Fitting an antibody to a charged surface of an acyl-CoA-binding domain

A surface that mixes exposed hydrophobic side chains with charges of both signs poses a double problem: a binder must cover the former without leaving the latter cut off from water and unpaired. Such is the site considered here, on the ACB domain of acyl-CoA-binding domain-containing protein 4 from Arabidopsis thaliana. All structures and binding outcomes are predictions, with no affinity measurements behind them.

Target sequence: YPERFYAAASYVGLDGSDSSAKNVISKFPDDTALLLYALYQQATVGPCNTPKPSAWRPVEQSKWKSWQGLGTMPSIEAMRLFVKILEEDDPGWYS

Starting antibody Fv, numbered sequentially along each chain: VH: QVQLQQSGPRLVRPSQTLSLTCAISGDSVSSDGLLWSWIRQSPSRGLEWLGRTIYDDEWKNEYAVSVKSRITVNPDTSRNQFTLQLNSVTPEDTALYYCARVDTRKLGLNFDYWGQGTLVTVSS VL: QSALTQPASVSGSPGQSITISCTGTSSDIGSTDYVTWYQQHPDKAPKVLLYYVSKRGSGVSSRFSGSKSGNTASLTISGLQAEDQADYHCSSYGGDENLVFGGGTKLTVL

Computed backbone of the complex, before any changes:
Amino acid sequence: YPERFYAAASYVGLDGSDSSAKNVISKFPDDTALLLYALYQQATVGPCNTPKPSAWRPVEQSKWKSWQGLGTMPSIEAMRLFVKILEEDDPGWYS
Amino acid sequence: QVQLQQSGPRLVRPSQTLSLTCAISGDSVSSDGLLWSWIRQSPSRGLEWLGRTIYDDEWKNEYAVSVKSRITVNPDTSRNQFTLQLNSVTPEDTALYYCARVDTRKLGLNFDYWGQGTLVTVSS
Amino acid sequence: QSALTQPASVSGSPGQSITISCTGTSSDIGSTDYVTWYQQHPDKAPKVLLYYVSKRGSGVSSRFSGSKSGNTASLTISGLQAEDQADYHCSSYGGDENLVFGGGTKLTVL
């Protein structure tokens, strides 16, 4: 299952590849886009383990708050949910 | 519904202090993740951000370099408002002043609520 | 001078399409998706029109669309109507999360 998650993350543009220039993440509602950011962090790093970012970096704070909100969700569950959200929006994305 | 209501003088003499108040209803000035800003719009056009405050475990302020030596933004939780003080004004500070909010918990990171505006003239 | 460059004015006739540009640096526009367009009618505060490059604000007509290519963001208004006559401002949260505004564009509907 890790392979399907990494493909999904690359398609959406969250893995740091230049495919992020397509900005597929922008097609989602705001809450869903932040959830996908958080699920990516949970899946790749685990539960939020960094200090709260500076108040003068509101983009970083928004992403951090969404990640912290996932609590102790296991990485495998985060991967499955990430793919599920993408499949609900674009069922043909992987084919 | 969130509303921002501005008050303050419309005429200020050069070298004096400009003071404006933004009263908030429908939300708390100390709510987590809300940035409260002062923005002005001069007759030469363009929006100019002046400064902002946020409650993030404590009150924190940031000011535009162009006014940093003269500006203070003060939150007041007991009155649910925040104020602008701009010292030593000159006629170049004549502008339409707005207060506005950003909700950092949302993706857009834009000014989603604005006060009604206060046209302040600095003149002898 | 403004950090983002917009044309000072544009004009169009009812029913036509027009495009307003907003050009910055790679750090101000090119590398960020936090680009916002505000519409401002006379004697009114600015109102969010588009955010996150292309998402429409609440109640905003689908005649308004946004895009970004390289270091230029664009606002396109199709089916131009008289009520579209207003000032239009772009802004961004750039690379250091620095807030910048464009100089504004006055749209005249002829």
């Amino acid at each position: 299952y890790p392979e399907r998650f990494y493909a999904a993350a690359s398609y959406v543009g969250l893995d740091g590849s230049d495919s992020s220039a397509k900005n597929v993440i922008s097609k989602f509602p705001d809450d869903t886009a932040l959830l996908l950011y958080a699920l990516y962090q949970q899946a790749t790093v685990g539960p939020c383990n960094t200090p709260k970012p500076s108040a003068w970096r509101p983009v970083e704070q928004s992403k951090w708050k969404s990640w912290q909100g996932l609590g102790t969700m296991p990485s495998i569950e985060a991967m499955r949910l990430f793919v599920k959200i993408l499949e609900e929006d674009d069922p043909g994305w992987y084919s | 519904q969130v509303q921002l209501q501005q008050s303050g003088p419309r005429l200020v003499r050069p070298s004096q202090t400009l003071s404006l108040t933004c009263a908030i209803s429908g939300d708390s000035v100390s709510s987590d993740g809300l940035l409260w800003s002062w923005i002005r719009q001069s007759p030469s056009r363009g929006l100019e951000w002046l400064g902002r405050t946020i409650y993030d475990d404590e009150w924190k302020n940031e000011y535009a370099v162009s006014v940093k030596s003269r500006i203070t933004v003060n939150p007041d939780t007991s009155r649910n408002q925040f104020t602008l003080q701009l010292n030593s004004v000159t006629p170049e500070d004549t502008a339409l002043y707005y207060c506005a909010r950003v909700d950092t918990r949302k993706l857009g990171l834009n000014f989603d609520y604005w006060g009604q505006g206060t046209l302040v003239t600095v003149s002898s | 001078q403004s950090a983002l460059t917009q044309p000072a004015s544009v004009s169009g006739s009812p029913g036509q399409s027009i495009t307003i540009s907003c050009t910055g640096t790679s750090s101000d526009i090119g590398s960020t998706d936090y680009v916002t367009w505000y519409q401002q009618h006379p004697d009114k505060a600015p109102k969010v029109l588009l955010y996150y490059v292309s998402k429409r604000g609440s109640g905003v007509s689908s005649r308004f669309s946004g895009s970004k290519s390289g270091n230029t963001a664009s606002l396109t208004i199709s089916g131009l109507q008289a009520e579209d006559q207003a000032d239009y401002h772009c802004s961004s949260y750039g690379g250091d999360e620095n807030l910048v505004f464009g100089g504004g564009t006055k749209l005249t509907v002829l």

Initially, the heavy chain surrounds target Trp56 and Pro58 and pairs aspartates with target Lys52 and Lys65. The light chain meets target Ser26, Asp30 and the stretch around Val59. Each variant is made from the best design so far, called the parent.

The first variant combines heavy-chain Asp32Tyr and Arg105Tyr. The aspartate forms salt bridges with target Lys52 and Lys65, while the arginine grazes target Leu34 and Ser62. The modelled interaction gets weaker. No reliable binding geometry emerges, possibly because tyrosine cannot replace the aspartate's charge.

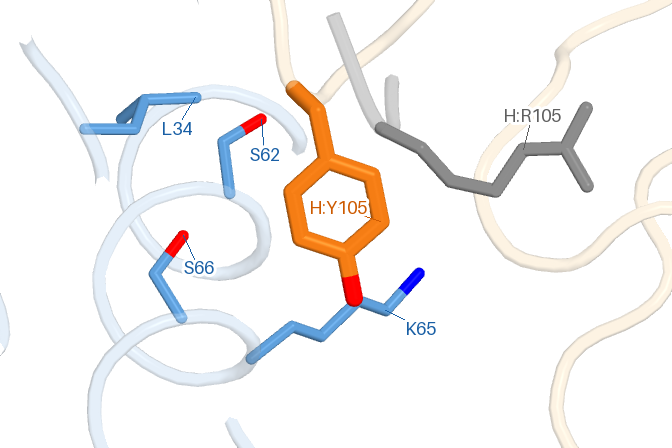
Heavy-chain Arg105Tyr, with the old side chain gray, the new one orange, and target Leu34, Ser62, Lys65 and Ser66 blue. Here and below, any dashes link polar atoms that lie close in one sampled model; the description keeps to bonds found in a majority of the models.

Heavy-chain Ile54Leu is next paired with light-chain Lys55Glu. The isoleucine rests against target Trp56; the lysine pairs with target Asp30 and hydrogen-bonds to the target backbone at Ser26 and Phe28. This variant is a poorer predicted binder. Its placement is uncertain, but a glutamate would plausibly repel target Asp30.

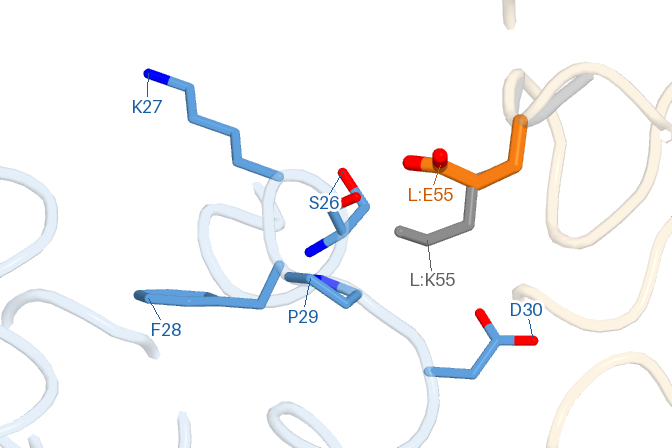
Light-chain Lys55Glu, overlaid on the parent's pose, near target Ser26, Phe28 and Asp30.

Heavy-chain Asn61Trp accompanies light-chain Tyr34Glu, Tyr52Ser and Gly95Glu. The asparagine skims target Trp56, the tyrosines touch target Val59 and Ser26 respectively, and the glycine has no steady partner. The modelled interface improves, and all four edits carry forward. Light-chain Glu95 gains a backbone hydrogen bond to target Arg57, light-chain Glu34 stays against target Val59, and light-chain Ser52 disengages. Heavy-chain Trp61 remains marginal, while heavy-chain Leu35 now reaches target Trp56. Some contacts with target Pro58, Val59 and Ser62 lapse. Added negative charge near target Arg57 may help, although no edit is isolated.

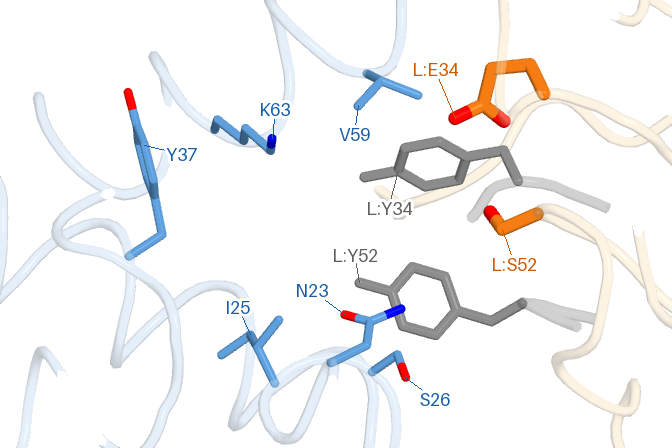
Light-chain Tyr34Glu and Tyr52Ser with target Ile25, Ser26 and Val59.

In this parent, heavy-chain Asp32Ser and Lys60Glu replace the partner of target Lys52 and Lys65 and a lysine lying against target Trp56. The pair is predicted to diminish binding greatly. The complex cannot be modelled with confidence; lost salt bridges and a carboxylate beside the electron-rich indole are both possible causes.

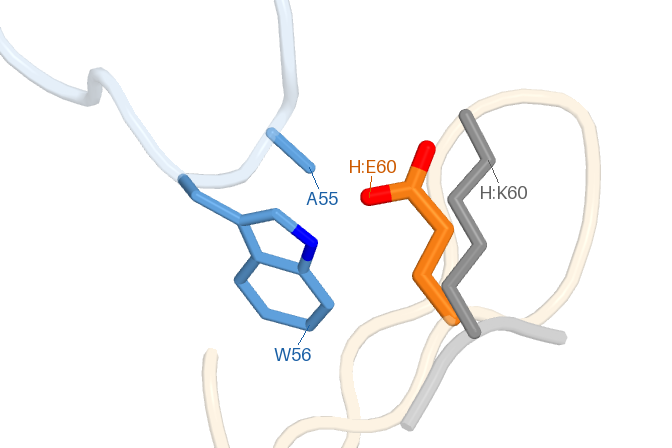
Heavy-chain Lys60Glu, overlaid on the parent's pose, beside target Ala55 and Trp56.

Heavy-chain Ile54Phe and Gly108Leu enlarge a residue touching target Ala55 and Trp56 and one just reaching target Val59. Predicted binding is essentially unchanged, and the parent stays. The antibody sits differently, with the phenylalanine brushing target Ala55 and Gln61 and the leucine against target Ser26, so new packing may merely offset what is lost.

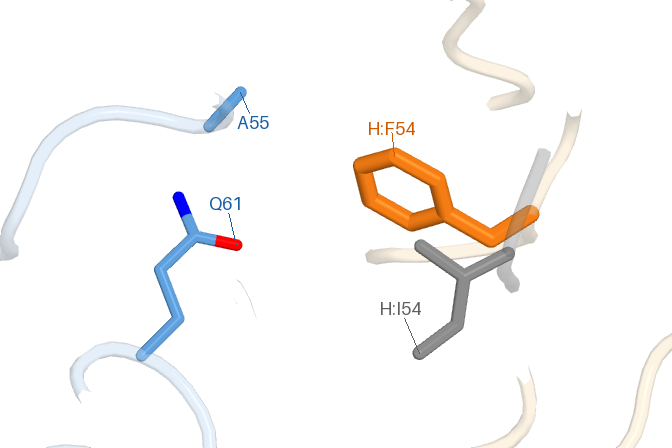
Heavy-chain Ile54Phe near target Ala55 and Gln61, with the parent overlaid on the new pose.

Another variant joins heavy-chain Lys60Glu to Trp61Asn. Both old residues meet target Trp56, the tryptophan only lightly. The modelled interface deteriorates sharply, leaving no dependable pose. This second large loss with heavy-chain Glu60 suggests that the lysine suits the indole better, though that edit never occurs alone.

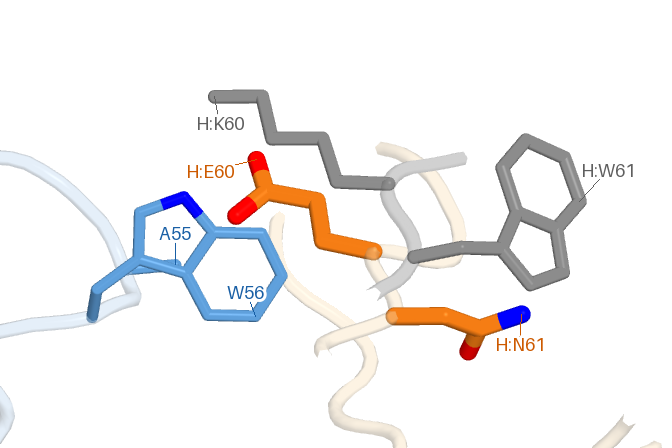
Heavy-chain Lys60Glu and Trp61Asn beside target Ala55 and Trp56.

Heavy-chain Asp56Val comes with Gly108Phe on the same chain. The aspartate pairs with target Lys52, touches target Ala55 and hydrogen-bonds to target Gln61; the glycine grazes target Val59. The result is expected to be a much weaker binder. Its geometry is unresolved, but valine can make neither polar interaction, and phenylalanine may crowd the loop.

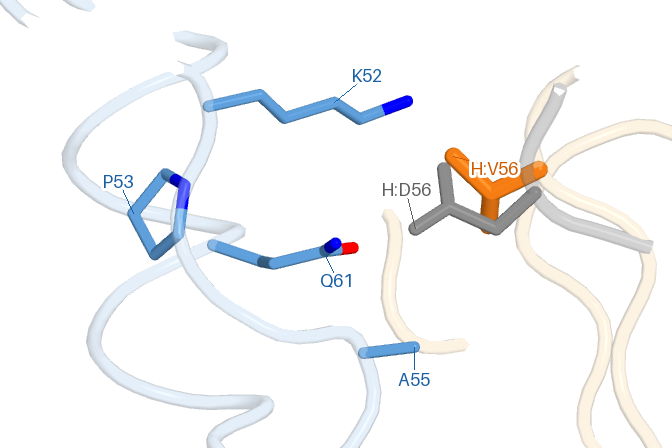
Heavy-chain Asp56Val, overlaid on the parent's pose, with target Lys52, Ala55 and Gln61.

Light-chain Ser52Tyr and Tyr93Leu replace a serine without steady contacts and a tyrosine that now leans on target Trp56 and hydrogen-bonds to its backbone. The modelled interaction gets stronger, making this the parent. The restored tyrosine lies against target Lys22, Ile25 and Val59, and the leucine against target Arg57. Heavy-chain Thr104 and Lys106 gain backbone hydrogen bonds to target Ser62, and heavy-chain Leu107 reaches target Ile25. Together the edits appear to seat both chains more snugly.

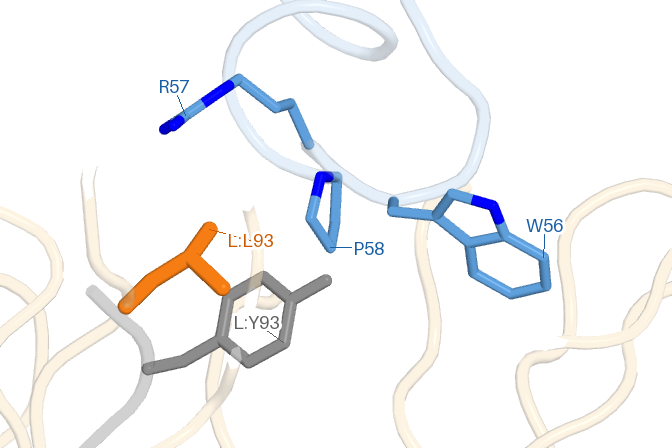
Light-chain Tyr93Leu with target Trp56, Arg57 and Pro58.

Light-chain Gly94Ala and Glu97Ser follow. The glycine's backbone hydrogen-bonds to target Arg57; the glutamate forms a salt bridge with that arginine, touches target Trp56 and hydrogen-bonds to target Ser54. The edits are predicted to boost binding, and both are kept. Alanine retains the backbone bond and serine hydrogen-bonds to target Arg57, while light-chain Glu95 loses its own bond there. Heavy-chain Leu107 gains a backbone bond to target Asp30, and heavy-chain Leu109 meets target Pro58. This closer fit may outweigh the lost salt bridge.

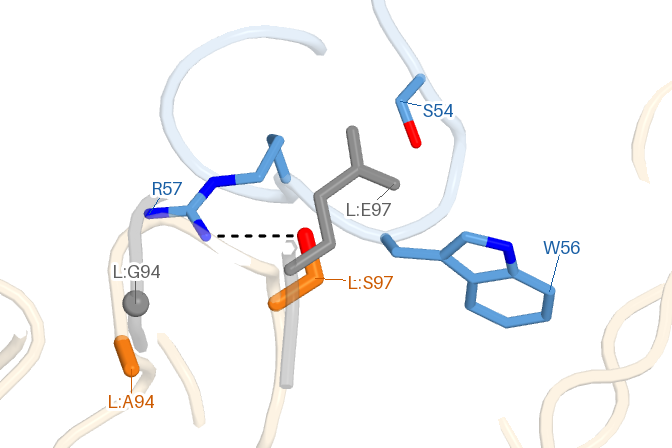
Light-chain Glu97Ser and Gly94Ala with target Ser54, Trp56 and Arg57.

Heavy-chain Leu107Phe is combined with light-chain Glu34Ile, Tyr51Trp and Ala94Asp. The leucine nestles among target Ile25, Asp30, Leu34 and Val59, and the tyrosine hydrogen-bonds to target Asp30. The glutamate and alanine hold target Arg57, by charge and backbone respectively. This is a far poorer predicted binder, with no trustworthy placement. Crowding and lost polar partners could each contribute.

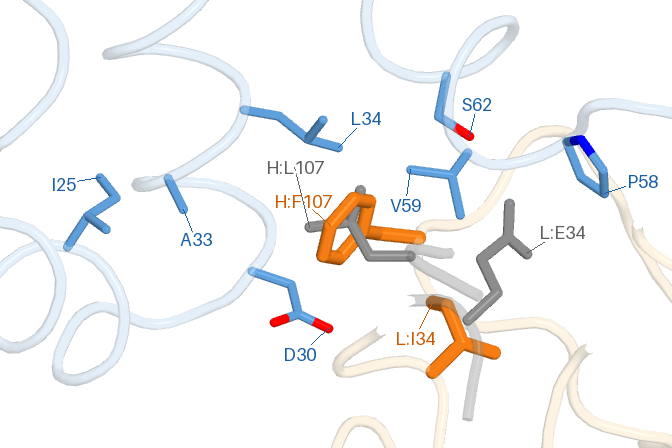
Heavy-chain Leu107Phe and light-chain Glu34Ile among target Ile25, Asp30, Leu34 and Val59.

Heavy-chain Gly108Phe and light-chain Ala94Trp alter the glycine bordering target Val59 and the alanine bonded to target Arg57. The modelled interaction becomes much weaker. The phenylalanine only skims target Asp30, and the tryptophan finds no steady partner. Heavy-chain Leu107 loses its bond to target Asp30 and its contact with target Val59, and heavy-chain Asp57 parts from target Lys52. The rings probably disturb neighbouring contacts more than they add new ones.

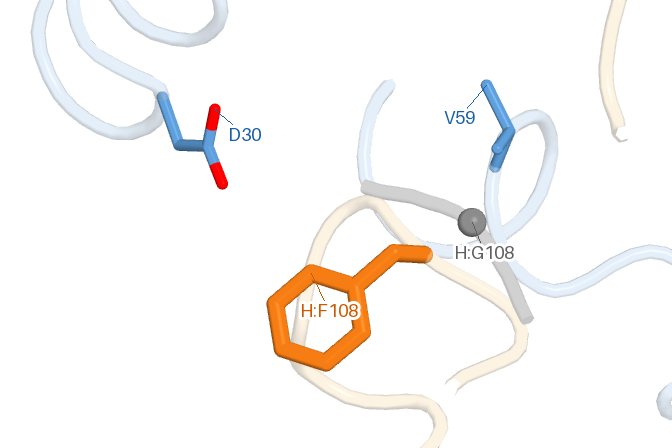
Heavy-chain Gly108Phe with target Asp30 and Val59.

Heavy-chain Trp61Asn next accompanies light-chain Lys55Gln, Leu93Phe and Ala94Gly. The tryptophan brushes target Trp56, the lysine binds target Asp30 and the target backbone at Ile25 and Phe28, and the leucine and alanine meet target Arg57. A far weaker binder is expected. Its contacts cannot be assigned reliably, though removing the charge facing target Asp30 is a plausible cause.

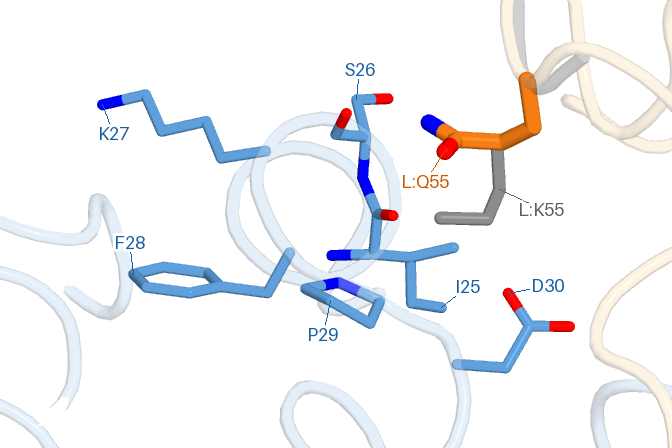
Light-chain Lys55Gln, overlaid on the parent's pose, near target Ile25, Phe28 and Asp30.

Heavy-chain Arg52Gln, Asp56Ser and Leu109Gly, with light-chain Lys55Ser, shorten residues whose target partners include Trp56, Lys52, Pro58 and Asp30 respectively. The modelled interface deteriorates severely. The pose shifts, and although the glutamine still meets target Trp56, the other three disengage and packing around target Ile25 is lost. Removing salt bridges on both chains probably loosens the whole arrangement.

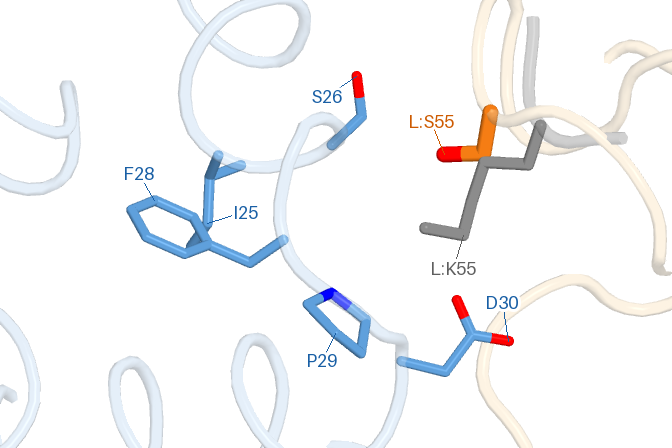
Light-chain Lys55Ser with target Ile25, Phe28 and Asp30.

Heavy-chain Gly33Asp, Trp61Asn and Gly108Arg are joined by light-chain Ala94Gly. Of the old residues, the first has no steady contact, the next two graze target Trp56 and Val59, and the alanine bonds to target Arg57. The combination is predicted to diminish binding. The new aspartate and arginine pair with target Lys65 and Asp30, and the other two positions keep their contacts. However, heavy-chain Asp56, Asp57 and Leu107 lose polar links to target Gln61, Lys52 and Asp30 respectively, apparently an unfavourable exchange.

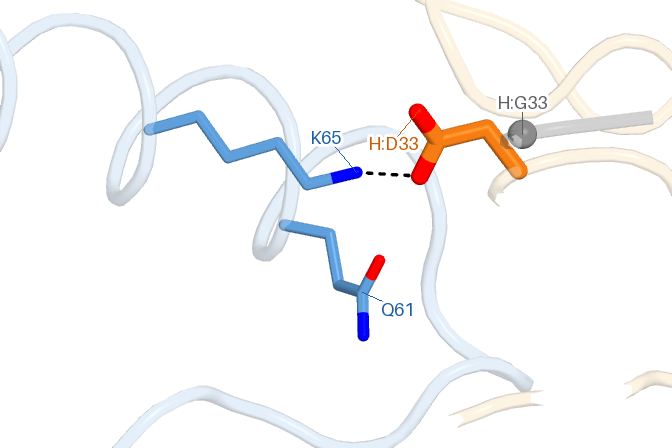
Heavy-chain Gly33Asp with target Gln61 and Lys65.

Light-chain Leu93Phe and Ser97Asp change the leucine lying along target Arg57 and the serine hydrogen-bonded to it. The modelled interaction gets weaker. Both new residues touch that arginine, and the aspartate adds a salt bridge to it and a contact with target Trp56. Yet light-chain Ala94 and heavy-chain Leu107 lose their backbone bonds to target Arg57 and Asp30, which may matter more than the added charge pair.

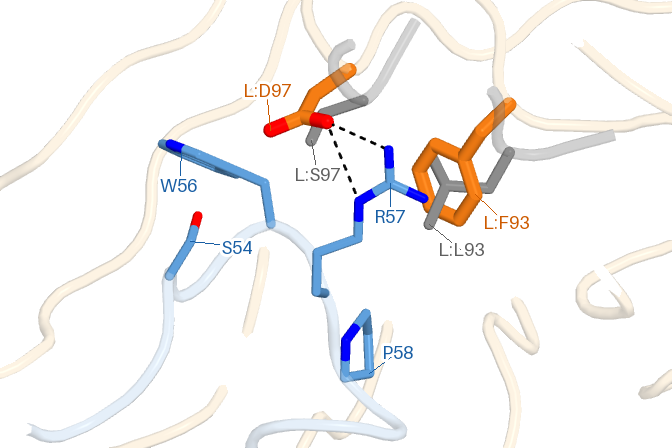
Light-chain Leu93Phe and Ser97Asp with target Ser54, Trp56, Arg57 and Pro58.

The best design is the ninth variant, carrying heavy-chain Asn61Trp and light-chain Tyr34Glu, Tyr93Leu, Gly94Ala, Gly95Glu and Glu97Ser. It is a far better predicted binder than the start, with an interface modelled at moderate confidence.

Final sequence: VH: QVQLQQSGPRLVRPSQTLSLTCAISGDSVSSDGLLWSWIRQSPSRGLEWLGRTIYDDEWKWEYAVSVKSRITVNPDTSRNQFTLQLNSVTPEDTALYYCARVDTRKLGLNFDYWGQGTLVTVSS VL: QSALTQPASVSGSPGQSITISCTGTSSDIGSTDEVTWYQQHPDKAPKVLLYYVSKRGSGVSSRFSGSKSGNTASLTISGLQAEDQADYHCSSLAEDSNLVFGGGTKLTVL

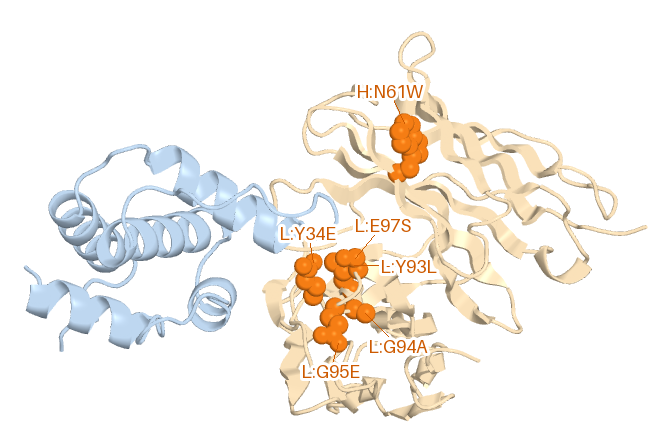
The final complex, with the target pale blue, the binder pale orange and side chains that differ from the start as orange spheres.

For this target, the predictions favour complementary charges spread across the site: heavy-chain Asp32 facing target Lys65, heavy-chain Asp56 and Asp57 facing target Lys52, and light-chain Lys55, supported by light-chain Tyr51, facing target Asp30. Between them, heavy-chain Leu35, Arg52, Ile54 and Lys60 enclose target Trp56, while heavy-chain Leu107 and Leu109 and light-chain Tyr52 cover the hydrophobic surface of target Ile25, Leu34, Pro58 and Val59. Around target Arg57, the favoured light-chain combination is an acid at 34, leucine at 93 and small residues at 94 and 97.

The predictions disfavour removing the partners of target Lys52, Lys65 and Asp30, an acid at heavy-chain 60, aromatic bulk at heavy-chain 108 or light-chain 94, and new salt bridges gained at the cost of backbone hydrogen bonds. Because every variant contains several edits, these preferences are firmer for the combinations than for any single residue.